Target, a CZB domain-containing protein from Paracoccaceae: MNETLHTALRQAIGAHFSWQLHLKSGIDTGKAPMPLDQASACDCCDFGKWLAAPEQKAALGESVQFRVIDRLHREFHLCAGRVVEQIALGDLEAAHRLLETEFKPQSEHLVAGLSKWLREAGRGEAA

Starting binder, a nanobody numbered sequentially along its chain: QVQLVESGGGLVQAGGSLRLSCVVSGSIFSTDIMGWYRQAPGKQRELVAAILSGGSTFYVDSVKGRFTISKDNAKKTVYLQMNSLKPEDTADYFCNLMPGPLSGKQVWGQGTQVTVSS

The two are predicted to dock like this:
């Protein structure tokens, strides 16, 4: 049962870290890597769907880690959406500026938070 | 199903070179990232280099100018050429296939050990 938390956190770290590379590729090619609405919505990715599930909210919804990650994850996707929007509009200079100055710090914050939660959950008896 | 098999690790003296290979079985990678990660003892796995199907490459600062990632689509193989190796490059090196950004599922190889002696 609690292996699902470990698995979800490991997958989320890898997936959300990889967004930097997908956005960079989109800027380099001038082609948005996904539709804007899918980038901006925090419930289109596998981790977002996992966070929104009723069982997670029931088991974890009051934990500090869950609430912090839920917020950072929403902010991550809002920031990702801004970059995708500029790529889609063809303003690649603005997209690059947003990637470097806004998205990368937000992504680092989320990945660090996920990594901290994974370490805490690895100590055993998570809630 | 996709499988990744790494090879080319070993023991090498500082300043030396190694070439890692990752043979991929399975799907085409039009939107996927292929990459090399490494994990030193007691540390988290970290990205080293990545290549997309369109040829864009990405390197962490600590390996820029020394490491080169490349891809042979006909052989379904991703390479990491490692030159001017340093003891701090000592780690297990893992090949990675990452699907698009909306999926959290990744494919990892078994890893290959690189040890750089001073």
């Amino acid at each position: 049962m609690n292996e699902t938390l470990h698995t979800a956190l490991r997958q989320a770290i890898g997936a959300h870290f990889s967004w930097q590379l997908h956005l960079k590729s989109g800027i380099d090619t001038g082609k948005a890597p996904m539709p804007l609405d899918q980038a901006s919505a925090c419930d289109c990715c596998d981790f977002g769907k996992w966070l929104a599930a009723p069982e997670q909210k029931a088991a974890l919804g009051e934990s500090v880690q869950f609430r912090v990650i839920d917020r950072l994850h929403r902010e991550f996707h809002l920031c990702a959406g801004r970059v995708v929007e500029q790529i889609a509009l063809g303003d690649l200079e603005a997209a690059h500026r947003l990637l470097e100055t806004e998205f990368k710090p937000q992504s680092e914050h989320l990945v660090a938070g996920l990594s901290k939660w994974l370490r805490e959950a690895g100590r055993g008896e998570a809630a | 199903q996709v499988q990744l098999v790494e090879s080319g690790g070993g023991l090498v003296q500082a300043g030396g070179s190694l070439r890692l290979s990752c043979v991929v079985s399975g799907s085409i990678f039009s939107t996927d990232i292929m990459g090399w990660y490494r994990q030193a003892p007691g540390k988290q796995r970290e990205l080293v280099a990545a290549i997309l199907s369109g040829g864009s490459t990405f390197y962490v600062d600590s390996v820029k100018g020394r490491f080169t990632i490349s891809k042979d689509n006909a052989k379904k193989t991703v390479y990491l050429q490692m030159n001017s190796l340093k003891p701090e490059d000592t780690a297990d090196y893992f090949c990675n296939l990452m699907p698009g950004p909306l999926s959290g599922k990744q494919v990892w190889g078994q890893g290959t050990q690189v040890t750089v002696s001073s």

The site is a mostly helical face of the target, bordered by loops bearing Met34, Cys44 and Cys45. The binder's CDR3 loop lies against target residues including Ser18, Trp19 and Asp46, while its CDR2 meets Leu21, Lys24 and Ser25. All structures and binding effects here are predicted from computer models, not measured. Each trial changes one binder residue in the baseline, the best design so far.

## Isoleucine at 102

Does isoleucine in place of Leu102 weaken or strengthen the association? It is predicted to weaken it. This CDR3 leucine rests against the target's Trp19, Gln38, Cys44 and Cys45, and its backbone hydrogen-bonds to that of Asp46. The variant cannot be placed reliably, but branching next to the backbone may fit poorly here.

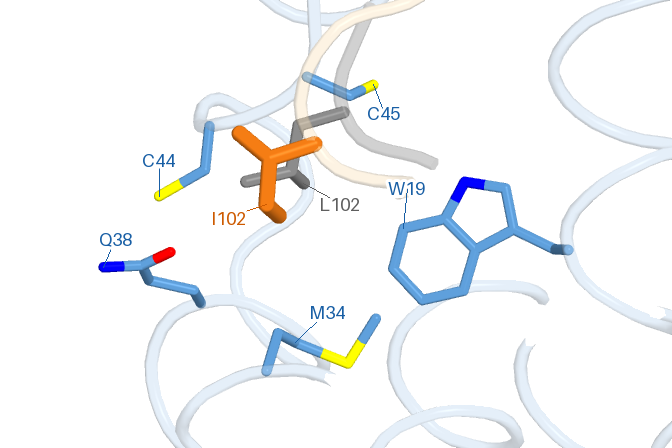
Isoleucine (orange) in place of Leu102 (gray), with the target's Trp19, Cys44 and Cys45 among the residues in blue. The close-ups each come from a single predicted structure, whose polar contacts are dashed; the discussion ignores those that don't recur across predictions.

## Serine at 104

Compared with the baseline, does serine in place of Gly104 improve binding? No, predicted binding is on a par. This CDR3 position keeps its backbone hydrogen bond to the target's Asp46, and serine adds a contact with Gln11, apparently too little to matter. Glycine stays.

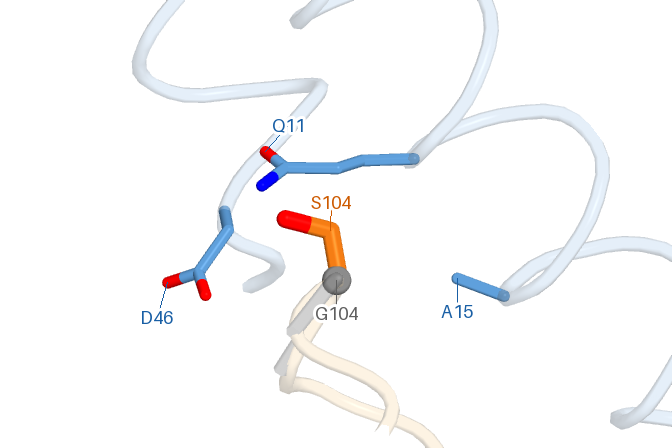
Serine in place of Gly104, near the target's Gln11, Ala15 and Asp46.

## Asparagine at 52

Does asparagine in place of Leu52 bring stronger binding? No, modelled binding weakens. The leucine, in CDR2, leans on the target's Ser25. No dependable pose emerges for the variant, so the loss of a nonpolar surface is only a possible cause.

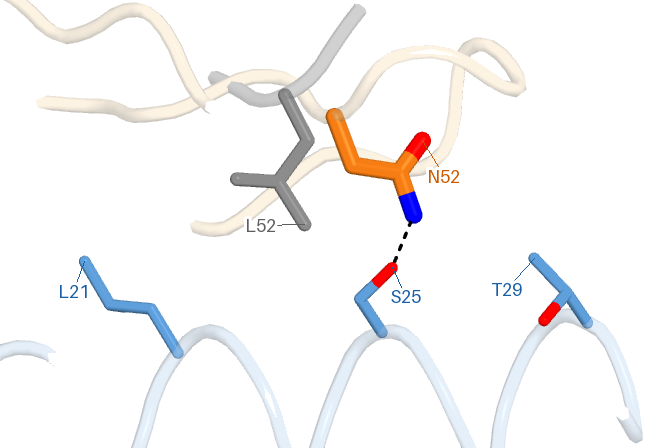
Asparagine in place of Leu52, near the target's Leu21, Ser25 and Thr29.

## Histidine at 106

Can I put histidine in place of Gln106 without losing binding? No, binding is expected to drop. The CDR3 glutamine lies against the target's Gly14. A rigid ring might sit less easily there, but the variant's position is too uncertain to say.

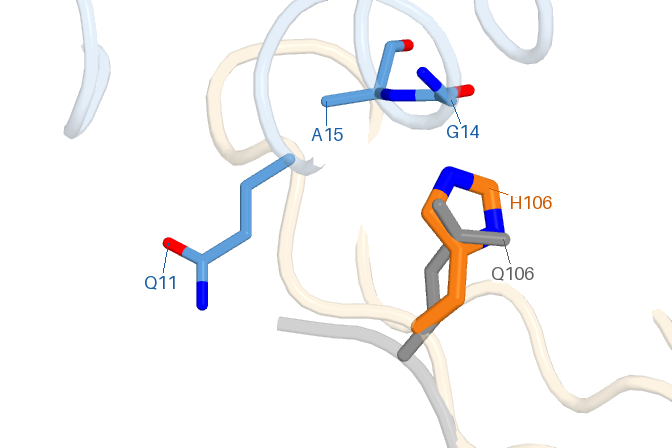
Histidine in place of Gln106, laid onto the earlier design's pose near the target's Gln11, Gly14 and Ala15.

## Proline at 102

True or false: proline in place of Leu102 would outperform the baseline? False, it is predicted to underperform. The model settles on no clear pose. Proline lacks both leucine's reach toward the target's cysteines and a backbone NH, which the pairing with Asp46 may need.

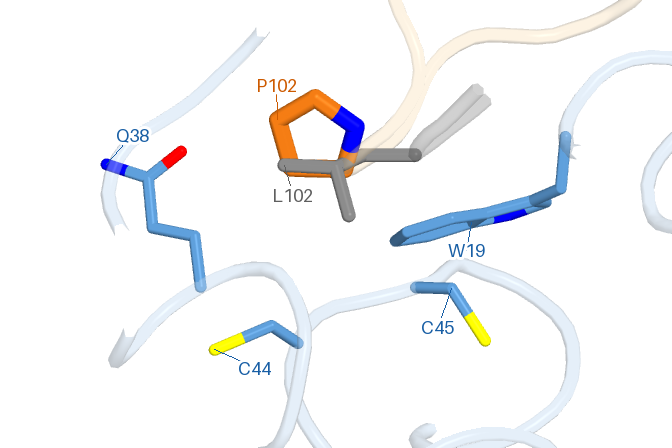
Proline in place of Leu102, near the target's Trp19, Gln38, Cys44 and Cys45.

## Leucine at 98

Does leucine in place of Met98 loosen or tighten the association? It tightens it in the model, and this becomes the baseline. Methionine at this CDR3 position meets the target's Ser18, while leucine also reaches Leu21, a nonpolar pairing that may explain the gain.

Elsewhere, the binder's Leu52 takes over from Phe58 against the target's Lys24. Its Leu102 leaves Trp19, and its Gln106 leaves Gly14.

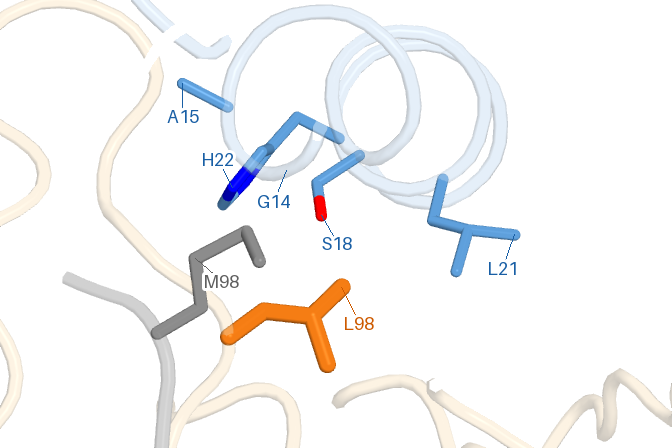
Leucine in place of Met98, near the target's Ser18, Leu21 and His22.

## Proline at 102, alongside Leu98

Against the new baseline, does proline in place of Leu102 improve binding? No, predicted binding declines sharply. Proline only grazes the target's Gln38 and Cys44, giving up Cys45 and the backbone bond with Asp46. The binder's neighboring Pro101 also loses its hydrogen bond to Trp19. New contacts by the binder's Ile33 and Leu98 evidently cannot make up for the disturbed loop.

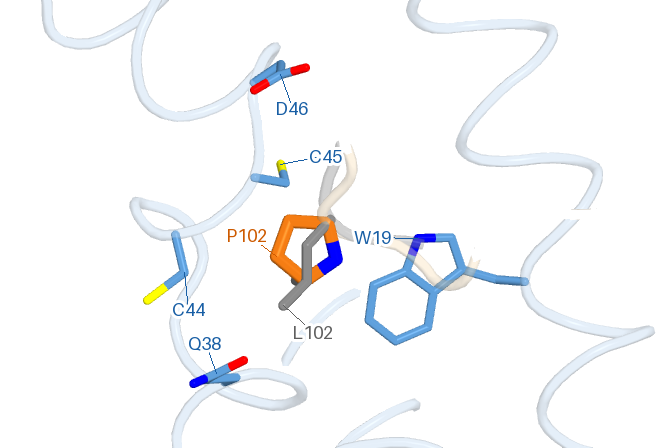
Proline in place of Leu102, near the target's Gln38, Cys44, Cys45 and Asp46.

## Glycine at 56

Does glycine in place of Ser56 give stronger binding? No, computed binding weakens. In the baseline, this CDR2 serine hydrogen-bonds to the target's Asp28. Glycine has no hydroxyl to offer the carboxylate and keeps no lasting contact, which probably accounts for the loss.

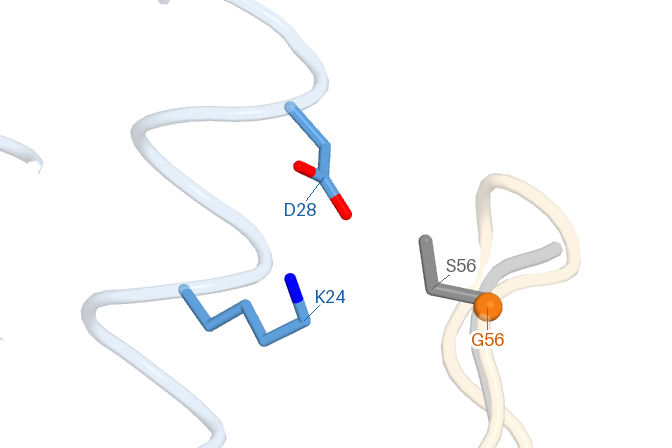
Glycine in place of Ser56, near the target's Lys24 and Asp28.

## Asparagine at 56

Is asparagine in place of Ser56 a safe replacement? No, binding is expected to fall steeply. Asparagine still hydrogen-bonds to the target's Asp28, but over in CDR3 the binder's Pro99 loses its contacts with Ala15 and Ser18. Perhaps the longer side chain keeps the bond only by nudging the binder out of its seat.

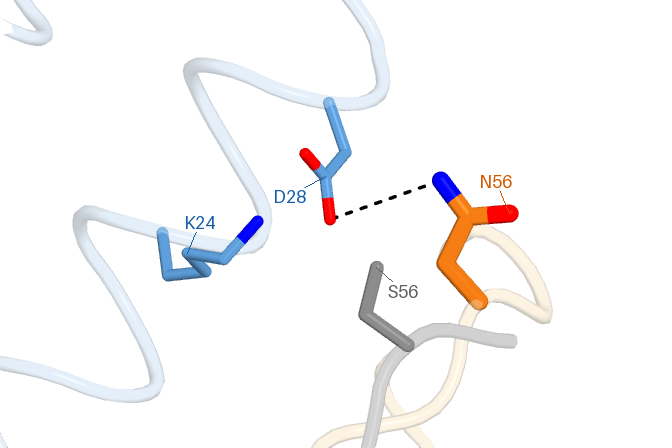
Asparagine in place of Ser56, near the target's Lys24 and Asp28.

## Valine at 101

True or false: valine in place of Pro101 would beat the baseline? False, it is predicted to do worse. Both residues nestle against the target's Trp19, His22 and Met34, with a backbone hydrogen bond to Trp19. The contacts therefore do not explain the result, though proline's ring may help hold CDR3 in shape.

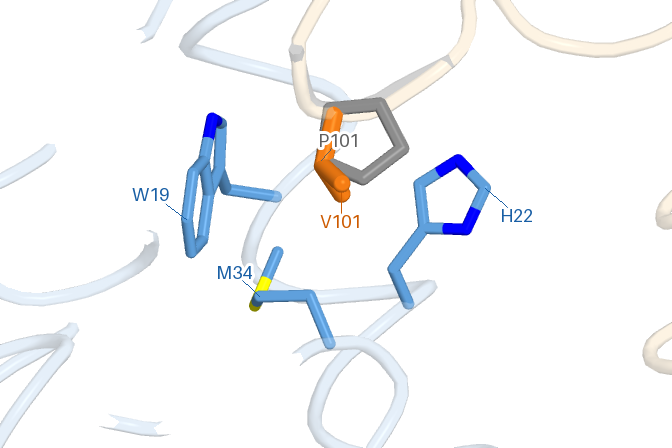
Valine in place of Pro101, near the target's Trp19, His22 and Met34.

## Tyrosine at 104

Does tyrosine in place of Gly104 weaken or strengthen the association? It is predicted to strengthen it, and joins Leu98 in the baseline. Glycine by now only brushes the target's Asp46. Tyrosine lies against Gln11, Ala15, Cys45, Asp46 and Phe47, bonding to Asp46 through its backbone and to the backbone of Phe47 through its hydroxyl.

The binder's Ser103 gives up a hydrogen bond to Asp46, but filling space that serine could scarcely reach seems to outweigh that.

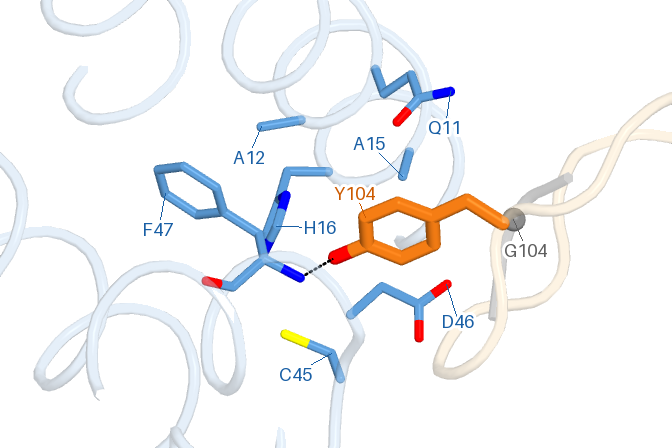
Tyrosine in place of Gly104, near the target's Gln11, Ala15, Cys45, Asp46 and Phe47.

## Phenylalanine at 101

Compared with the baseline, does phenylalanine in place of Pro101 improve binding? No, modelled binding declines. The ring keeps proline's neighbors and extends to the target's Leu23 and Pro33, but the backbone bond to Trp19 disappears. The binder's Pro99 leaves Ser18, and its Leu102 trades Gln38 for Met34. As with valine, proline's hold on the loop's shape may be what is missing.

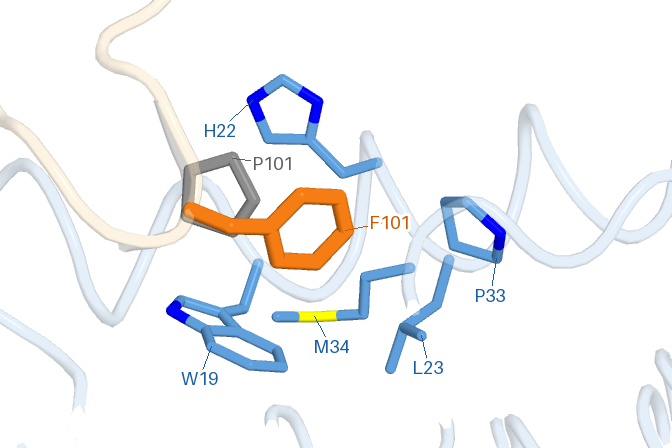
Phenylalanine in place of Pro101, near the target's Trp19, His22, Leu23, Pro33 and Met34.

## Valine at 98

Does valine in place of Leu98 bring stronger binding? No, predicted binding roughly matches the baseline. The shorter valine only skims the target's Ser18, Leu21 and His22, while the binder's Ile33 gains a contact with Leu21, possibly compensating. Leucine stays.

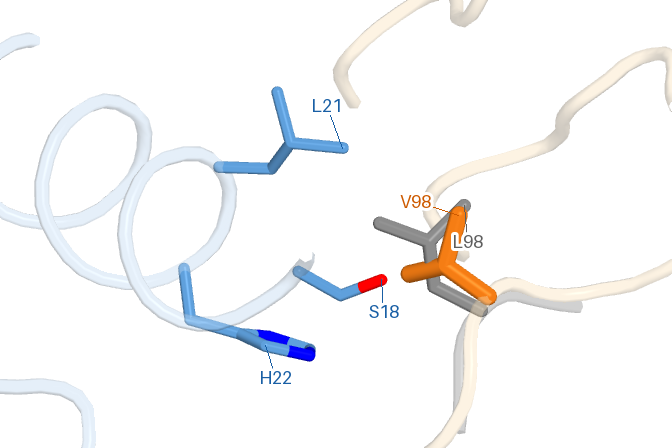
Valine in place of Leu98, near the target's Ser18, Leu21 and His22.

## Lysine at 52

Can I put lysine in place of Leu52 without losing binding? No, a large drop is expected. Leucine here lies against the target's Lys24 and Ser25, and the variant finds no trustworthy pose. Lysine would exchange a compact nonpolar group for a positive charge beside another, which could be costly.

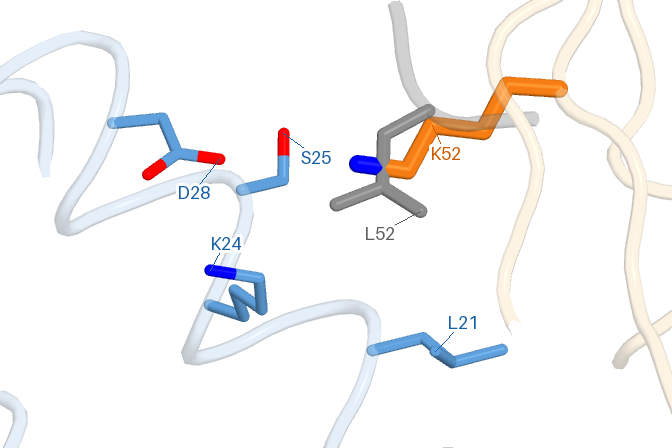
Lysine in place of Leu52, near the target's Leu21, Lys24, Ser25 and Asp28.

## Phenylalanine at 102

True or false: phenylalanine in place of Leu102 would outperform the baseline? True, according to the prediction, and it is carried forward with Leu98 and Tyr104. It keeps leucine's contacts with the target's Gln38, Cys44 and Cys45 and the backbone bond with Asp46, and adds Trp19 and Met34. A broad ring plausibly suits these aromatic and sulfur-bearing neighbors while leaving the backbone free to pair.

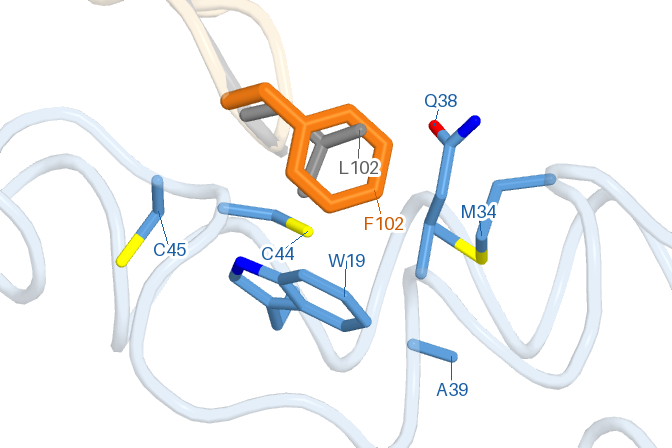
Phenylalanine in place of Leu102, near the target's Trp19, Met34, Gln38, Cys44 and Cys45.

## Tyrosine at 98

Does tyrosine in place of Leu98 loosen or tighten the association? It loosens it greatly in the model. Tyrosine keeps the target's Ser18 but abandons Leu21, hydrogen-bonding to the backbone of Gly14 and Ala15, and the whole binder shifts.

The binder's Asp32 gains a bond to His22, but its Gln44, Leu52 and Ser56 lose Arg10, Lys24 and Asp28, respectively. The ring seems too bulky for the original fit.

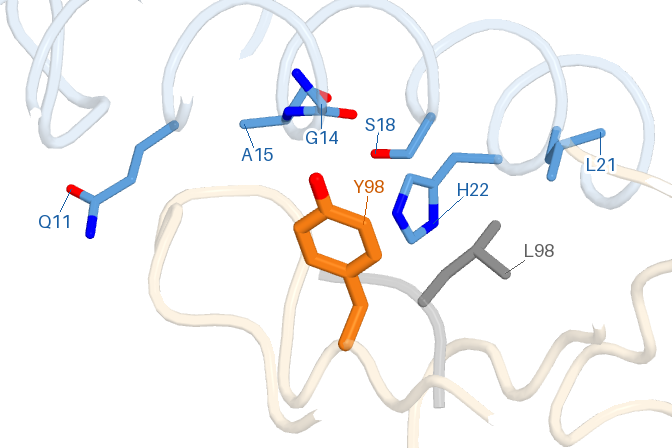
Tyrosine in place of Leu98, near the target's Gly14, Ala15, Ser18 and Leu21.

## Asparagine at 52, on the current baseline

Does asparagine in place of Leu52 improve binding in this setting? No, predicted binding declines sharply. Asparagine retains the target's Ser25 but loses Lys24, and the binder's Pro99 comes off Ser18. Though close to leucine in size, the polar amide is probably a poor partner for the hydrocarbon stem of Lys24.

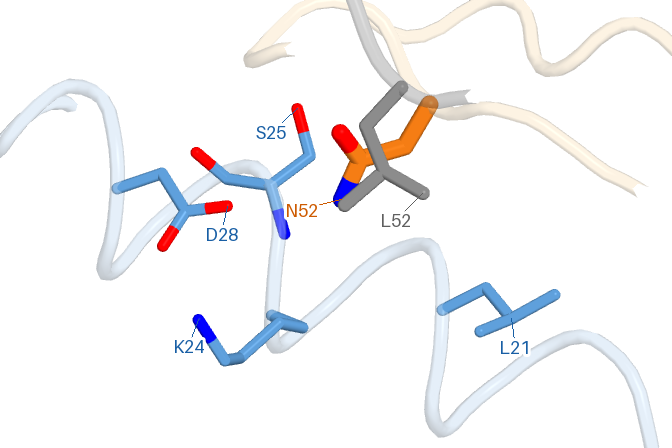
Asparagine in place of Leu52, near the target's Leu21, Lys24, Ser25 and Asp28.

## Glutamate at 52

Does glutamate in place of Leu52 give stronger binding? No, computed binding is far weaker. No salt bridge to the target's Lys24 appears. Glutamate touches only Ser25, and the binder's Pro99 again leaves Ser18. With both charges and a neutral amide faring badly, leucine's nonpolar character is the likely asset.

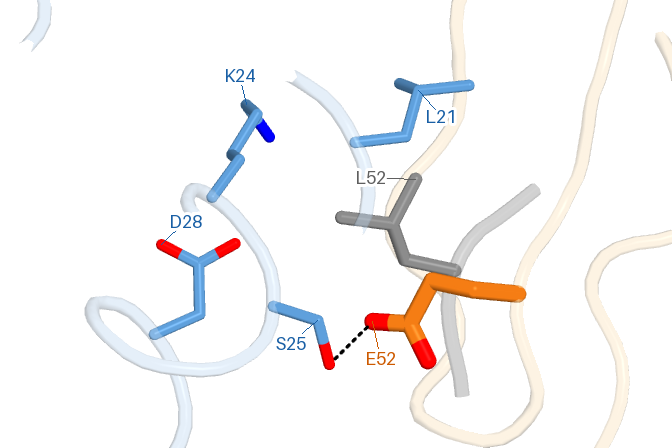
Glutamate in place of Leu52, near the target's Leu21, Lys24, Ser25 and Asp28.

## What this target wants

The best design carries leucine in place of Met98, tyrosine in place of Gly104 and phenylalanine in place of Leu102. Its modelled interface is confident, and its predicted binding is far better than the starting binder's.

Its sequence is: QVQLVESGGGLVQAGGSLRLSCVVSGSIFSTDIMGWYRQAPGKQRELVAAILSGGSTFYVDSVKGRFTISKDNAKKTVYLQMNSLKPEDTADYFCNLLPGPFSYKQVWGQGTQVTVSS

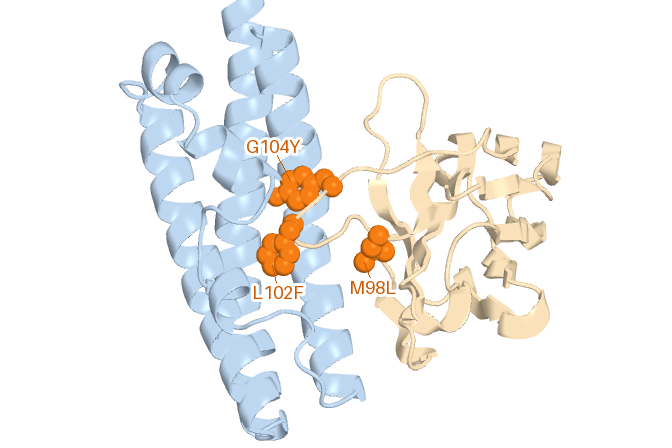
The final complex, with the target pale blue, the binder pale orange and the side chains that differ from the start as orange spheres.

The predictions favor an interface carried largely by CDR3. They favor aromatic rings at binder positions 102 and 104: phenylalanine among the target's Trp19, Met34 and cysteines, and tyrosine spanning Gln11 to Phe47, both with backbone bonds to Asp46. Position 101 does best as proline against Trp19, and position 98 as a modest aliphatic residue, leucine or valine, near Ser18 and Leu21. In CDR2, they favor nonpolar leucine at 52 against the target's Lys24 and Ser25, and a small serine at 56 bonding to Asp28.

The predictions discourage polar or charged residues at 52, glycine or asparagine at 56, tyrosine at 98, valine or phenylalanine at 101, isoleucine or proline at 102, and histidine at 106. Extra bulk appears to pay only where it preserves the existing hydrogen bonds and leaves the rest of the binder seated.